# Interface mutations in a minibinder against a Streptomyces PhzA/B-like protein

A surface that mixes charged and nonpolar side chains poses a chemical problem: a binder must cover the greasy groups without leaving polar ones buried and unpartnered. The target, a putative PhzA/B-like protein from Streptomyces, presents such a surface across helices and loops. All structures and binding outcomes here are computed predictions, not assay results.

Target sequence: MDNAQLAVKMLHSLGKDMDFFWMNAHPDLVLEFPYAPWVGLPDRLVGREDIEAYLDNFARMLPGLTFTDVRVWPYAEEDAYVLEYNGTCPSVNSYKQRYINISRFKDGKLILFREFWNTTEALRAFGGTEAIREFFTAVD

Starting binder, 94 residues: SRREKRQALRVAKRLRDYVDPENAAWASQMLEQVKGDNPLTVEQLERIMELIRAAKAREAAKAAAAGSSEMSGAYIILMFLLSLAEDLYEKAKQ

In silico complex, binder last:
Amino acid sequence: MDNAQLAVKMLHSLGKDMDFFWMNAHPDLVLEFPYAPWVGLPDRLVGREDIEAYLDNFARMLPGLTFTDVRVWPYAEEDAYVLEYNGTCPSVNSYKQRYINISRFKDGKLILFREFWNTTEALRAFGGTEAIREFFTAVD
Amino acid sequence: SRREKRQALRVAKRLRDYVDPENAAWASQMLEQVKGDNPLTVEQLERIMELIRAAKAREAAKAAAAGSSEMSGAYIILMFLLSLAEDLYEKAKQ
């Protein structure tokens, strides 16, 4: 399985097969969400404990979120890929999201997961910033 | 078990934001219990889930009265809290 295929499989594993996700994650994995500050959230998570807590909250806040129509392009940097995909979560106000994701690998392990998402749709579906902040309330 | 305490604190703390007035004192007692490193019992978690479900029903009724088919942010927070409480309940049962 090449790393482009691995990136897609890791994307589909989120909130579902977390053992597979962590098996293929580099110890120095960074999650980035460049648009998150626009809704009052941090744009960067480091450390397995914090990333794992975030992903658990993500799975609880968007139960049954499904990614579809995944497209992959090689990024200009070696061993990096741009993914474009849709997300739907019908049970949360018919949440419909579109993503751009930059995934970078080092030594066959994911080291960067940088995801851009539509903040307007997030604010609509969650009814404002209060529910969105629950992803990070464990911090304080 | 630190994660479980953190989850219990979040549930108990947020429960106070949503319970009706006659349950406010009890909700505060649950928060103090968890702060004191005394885990919530199966029976306490059952009542917590009942209170969260009642709060969810009140939020749904408010939305319906306002002519909205969408869940409020409060309803979504309560869904999250119920998920945490259910997980704690299953662990407390073994």

The binder engages through helices 1 and 4 and a loop. Mutations always refer to the binder, and each design is compared with the parent sequence, the best so far.

## 1. E70D

The predicted binding outlook for E70D is neutral, so the parent sequence stands. The shorter loop residue still touches target N93 but loses its salt bridge to target R124. New contacts elsewhere, including binder M79 against target P63, may compensate.

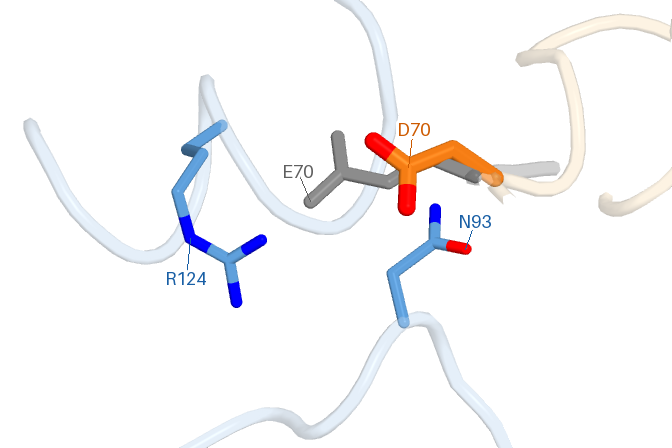
E70D beside target N93 and R124, with the old side chain gray, the new one orange and target residues blue. These views use one predicted model apiece and draw its polar contacts as dashes; only those that persist from model to model count as bonds in the text.

## 2. R10Q

Taken alone, R10Q is predicted to bind far more tightly, and it is carried forward. This helix 1 residue stays against target T137 but moves its hydrogen bond from there to target N57. A shorter, neutral amide, able to donate and accept hydrogen bonds, plausibly fits better here.

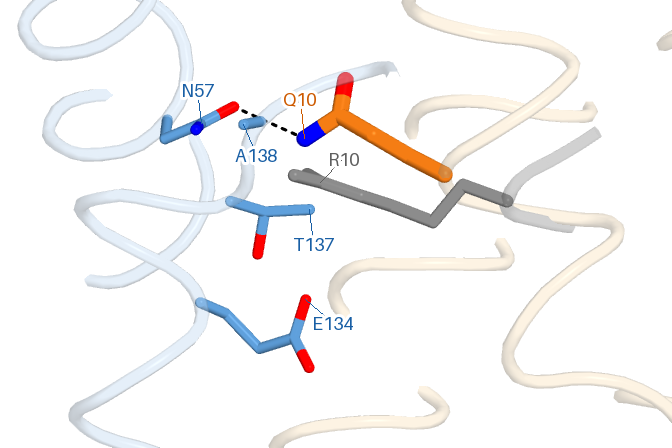
R10Q with target N57, E134, T137 and A138.

## 3. L84I

L84I leaves predicted binding essentially unmoved and is not adopted here. Either isomer rests against target R60 from helix 4, suggesting that this contact tolerates different branching.

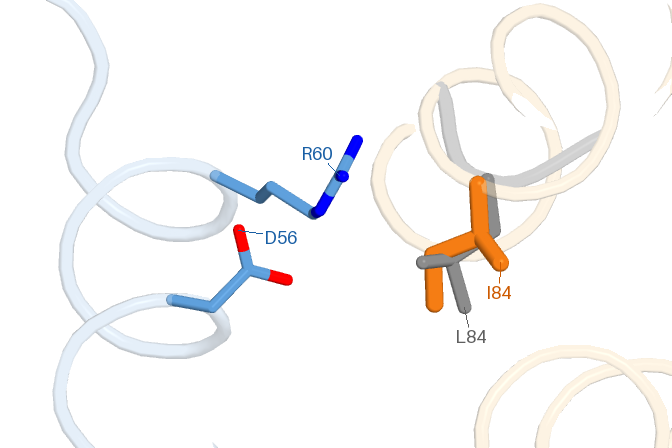
L84I with target D56 and R60.

## 4. Q7R/K13Y

With Q7R/K13Y, modelled binding drops sharply, and the pair is discarded. Both helix 1 positions previously only graze the target. Binder Y13 now meets target V139, while binder R7 forms a salt bridge with target D56 but approaches the positive target R60. Repulsion may contribute, as may the lost bridge from binder R6 to target E49, but the mutations' effects cannot be separated.

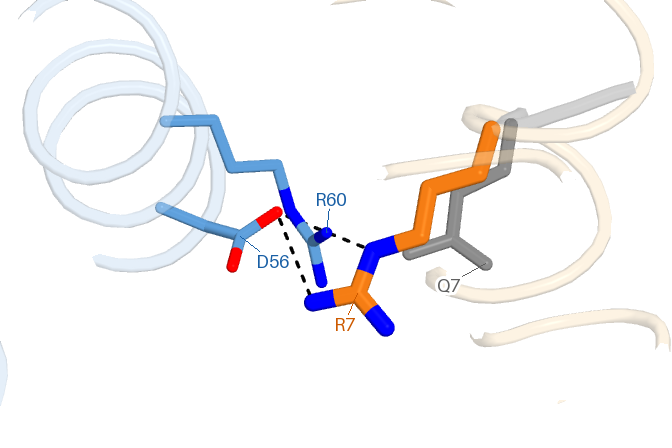
Q7R with target D56 and R60.

## 5. R6A/F80V

The R6A/F80V variant is expected to bind less strongly and is set aside. On helix 1, R6A removes salt bridges to target E49 and D50 and contact with target A53. On helix 4, F80V keeps target R60 and M61 but exchanges target N57 and E134 for F135. The lost charge pairs are a plausible, unproven cause.

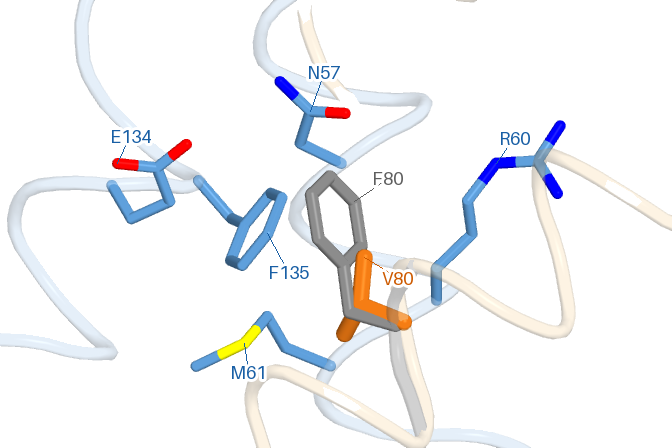
F80V with target N57, R60, M61, E134 and F135.

## 6. L9K/F80A

The computed outlook for L9K/F80A is positive, and both mutations join the parent sequence. Binder position 9, previously without a stable contact, now reaches from helix 1 to target V139 and hydrogen-bonds to the target D140 backbone. Binder A80, like valine, meets target R60, M61 and F135, while binder Q10 gains a bond to the F135 backbone. Removing the bulky ring may make room for target F135, although neither mutation is tested alone.

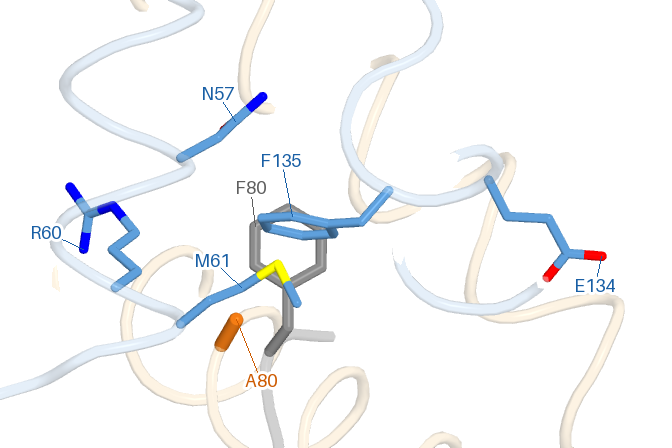
F80A with target N57, R60, M61, E134 and F135.

## 7. R14K

By itself, R14K is predicted to bind about as tightly as the parent sequence and is not retained. On helix 1, arginine's hydrogen bonds to the target backbone at E134 and T137 give way to a salt bridge with target E134 and contact with target A138, apparently an even exchange.

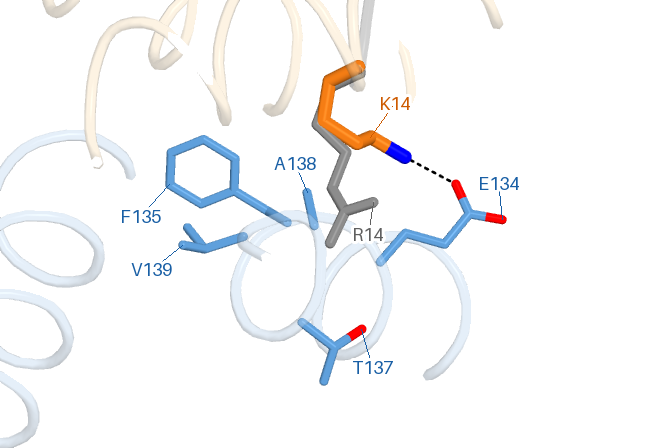
R14K with target E134, T137 and A138.

## 8. Q10F/M79F

Q10F/M79F pushes predicted binding steeply downward and is dropped. Binder F10 still lies against target F135 and V139, but its ring cannot supply glutamine's hydrogen bond to the F135 backbone. On helix 4, M79F keeps target P63 and loses target M61. Either loss could matter.

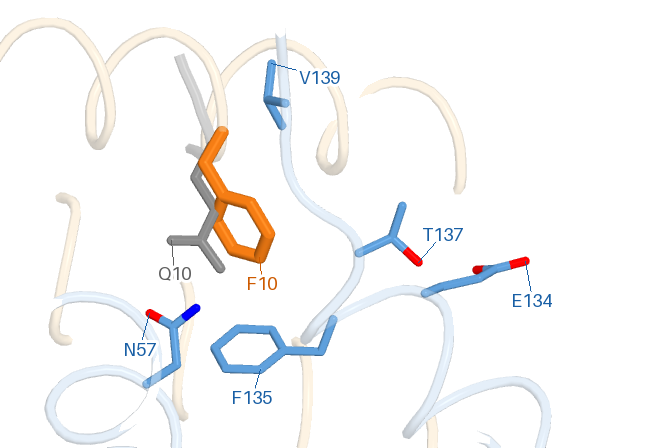
Q10F with target N57, F135 and V139.

## 9. D20S/R58E

With D20S/R58E, computed binding stays put, as does the parent sequence. Binder positions 20, in a loop, and 58, on helix 3, make no lasting target contact before or after, which probably explains their tolerance of altered charge.

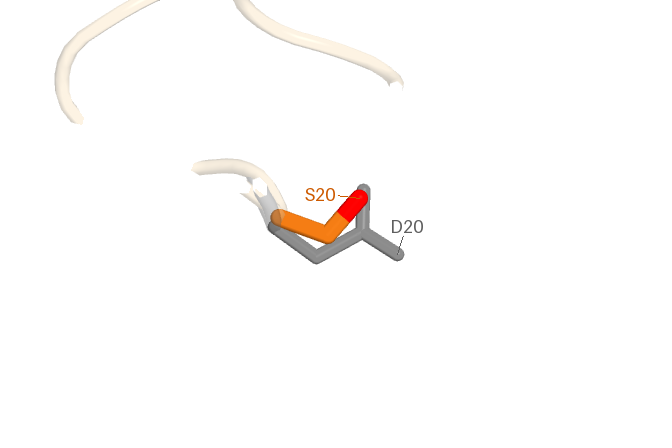
D20S, with no target residue near enough to draw.

## 10. R3L/L84I

The R3L/L84I variant is expected to bind more strongly and becomes the parent sequence. On helix 1, R3L gives up a salt bridge to target D56, removes a positive charge near target R60 and settles against target E52 and A53. Binder I84 keeps target R60 and adds target F135. The earlier neutral result for L84I points toward R3L, but it predates L9K/F80A, so either mutation may contribute.

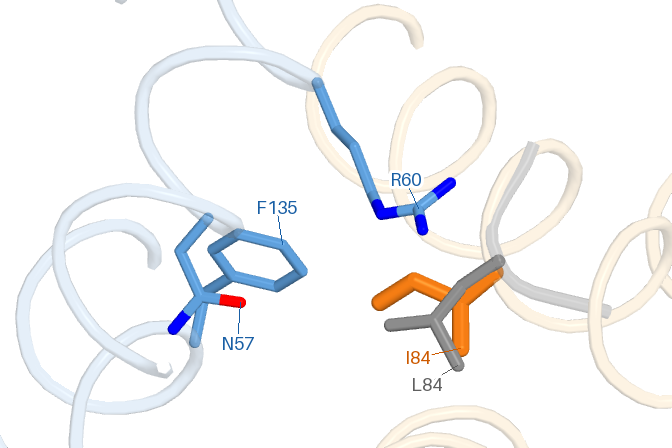
L84I with target N57, R60 and F135.

## 11. R14Y/I84H

The predicted outlook for R14Y/I84H is strongly negative, and neither is kept. Binder Y14 loses arginine's hold on target E134 and only brushes target A131. Binder H84 retains its neighbours and adds hydrogen bonds to target N57 and R60. These bonds may fail to repay the loss at position 14 or the cost of burying a polar ring.

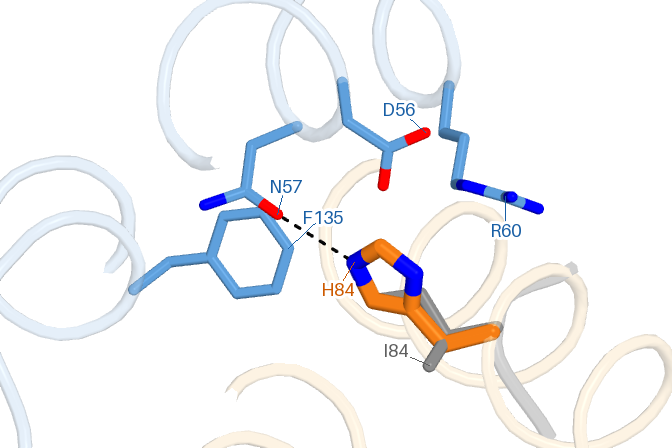
I84H with target D56, N57, R60 and F135.

## 12. Q10V/Y18H

Taken together, Q10V/Y18H is predicted to bind far less tightly and is discarded. Valine cannot make glutamine's hydrogen bonds to target N57 and the F135 backbone, and scarcely reaches the surface. Y18H, also on helix 1, loses only a glancing contact with target A131. Position 10 is thus the likelier cause, though it is not isolated.

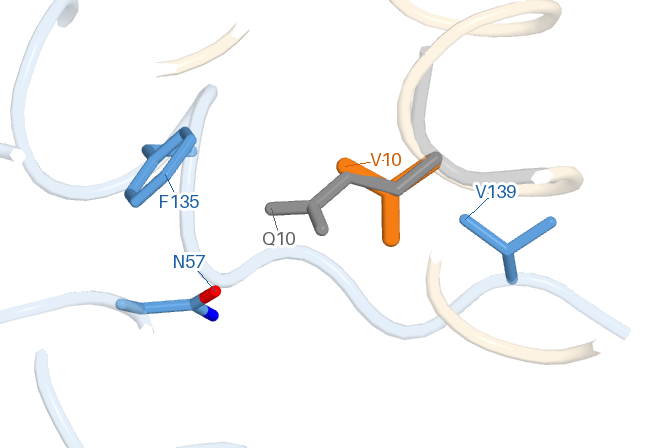
Q10V with target N57, F135 and V139.

## 13. L3P/L81K

L3P/L81K drives modelled binding far downward and is not adopted. In the parent sequence, L3 contacts target E52 and A53, and L81 on helix 4 contacts target F135. The variant cannot be placed reliably, so its contacts are unknown. Proline may disturb helix 1, and lysine may bring charge into a nonpolar contact.

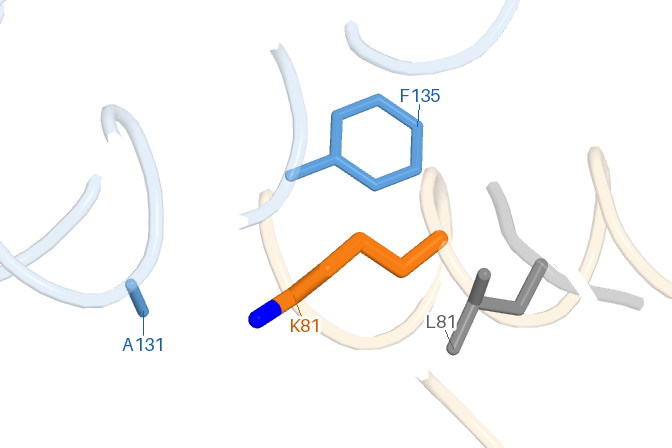
L81K with target A131 and F135, the variant overlaid on the parent's pose.

## 14. D17K/M71P

With D17K/M71P, predicted binding falls sharply, leaving the parent sequence in place. On helix 1, D17K replaces a like-charge approach to target E134 with a salt bridge, while binder loop residue P71 preserves the backbone hydrogen bond to target N93. These local contacts do not explain the decline. The cost may be indirect, since binder Q10, E70 and M79 lose interactions with target N57, R124 and M61, respectively.

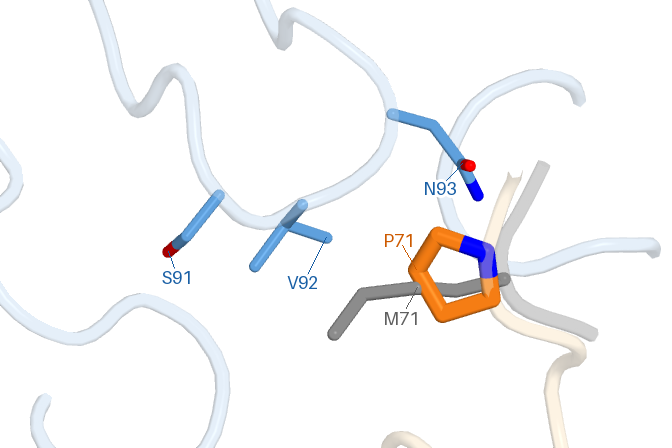
M71P with target S91, V92 and N93.

## 15. Q10R

The Q10R reversion is expected to bind less strongly, so glutamine stays. Arginine gains a salt bridge to target E134 but forfeits the hydrogen bonds to target N57 and the F135 backbone, and binder K9 and K13 lose interactions with target V139. This single mutation suggests that the amide's fit outweighs charge pairing here.

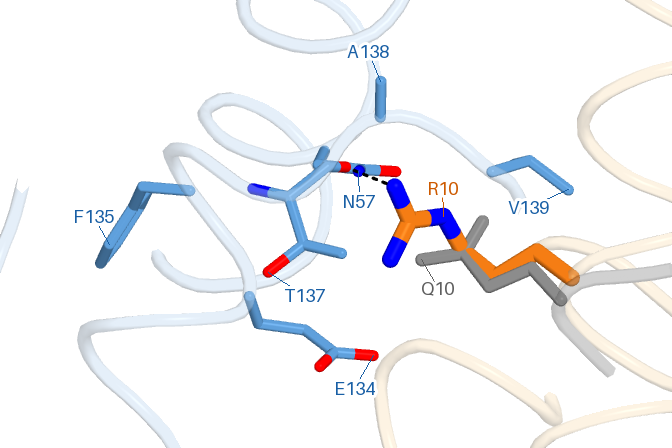
Q10R with target N57, E134, F135 and V139.

## 16. R2A

The computed outlook for R2A is neutral, and it is not carried forward. Alanine loses the salt bridge to target E49 and hardly reaches that residue. Near the start of helix 1, this ion pair may be too exposed to water to contribute much.

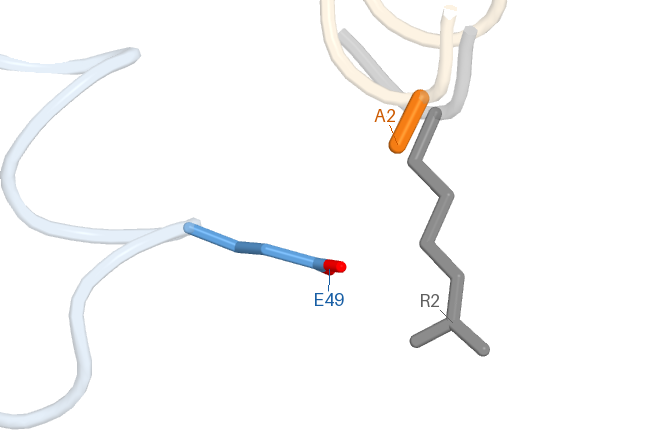
R2A with target E49.

## 17. A80L/L81E

As a pair, A80L/L81E is predicted to bind far less tightly and is dropped. Binder L80 keeps target R60 and M61 but trades target F135 for N57. Binder E81 makes no stable contact, and binder Q10 also releases F135. Added bulk and charge may both disrupt the packing around this target ring.

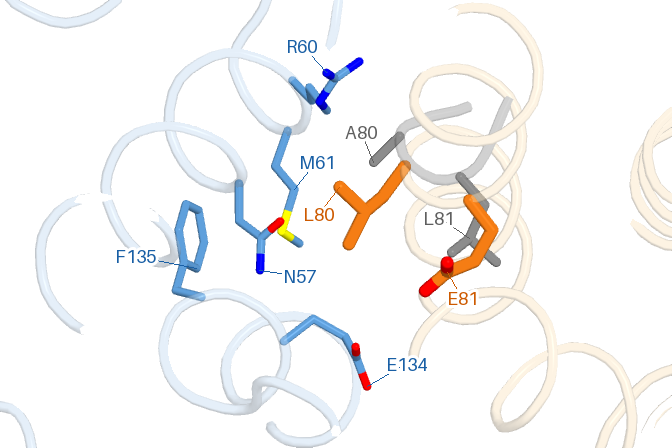
A80L/L81E with target N57, R60, M61, E134 and F135.

## The best sequence and what the target favors

Design 10 is the best overall, carrying R3L/L9K/Q10/F80A/L84I, where Q10 replaces the starting arginine. It is predicted to bind far better than the starting binder, with a confidently modelled interface.

Final binder: SRLEKRQAKQVAKRLRDYVDPENAAWASQMLEQVKGDNPLTVEQLERIMELIRAAKAREAAKAAAAGSSEMSGAYIILMALLSIAEDLYEKAKQ

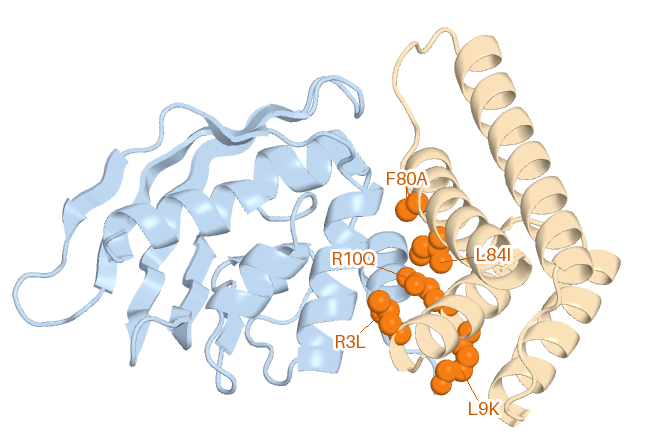
The final complex, with the target pale blue, the binder pale orange and side chains that differ from the start as orange spheres.

The predictions most clearly favor glutamine at binder position 10, hydrogen-bonded to target N57 and the F135 backbone. They also appear to favor a nonpolar surface against target M61 and F135, with small binder A80 among the larger I77, M79, L81 and I84, although that evidence comes mostly from paired mutations.

Around this centre, the favored binder has leucine at position 3, lysine at 9 reaching target V139, arginine at 6 near target D50, and arginine or lysine at 14 beside target E134. Binder S83 and D87 make polar contacts with target R60 but are never varied.

The predictions argue against replacing binder Q10 and, less directly, against bulk at position 80, charge at 81, added positive charge near target R60, and proline at 3 or 71. An extra salt bridge is a poor guide to predicted affinity here, and preserving the fit around target F135 appears to matter more.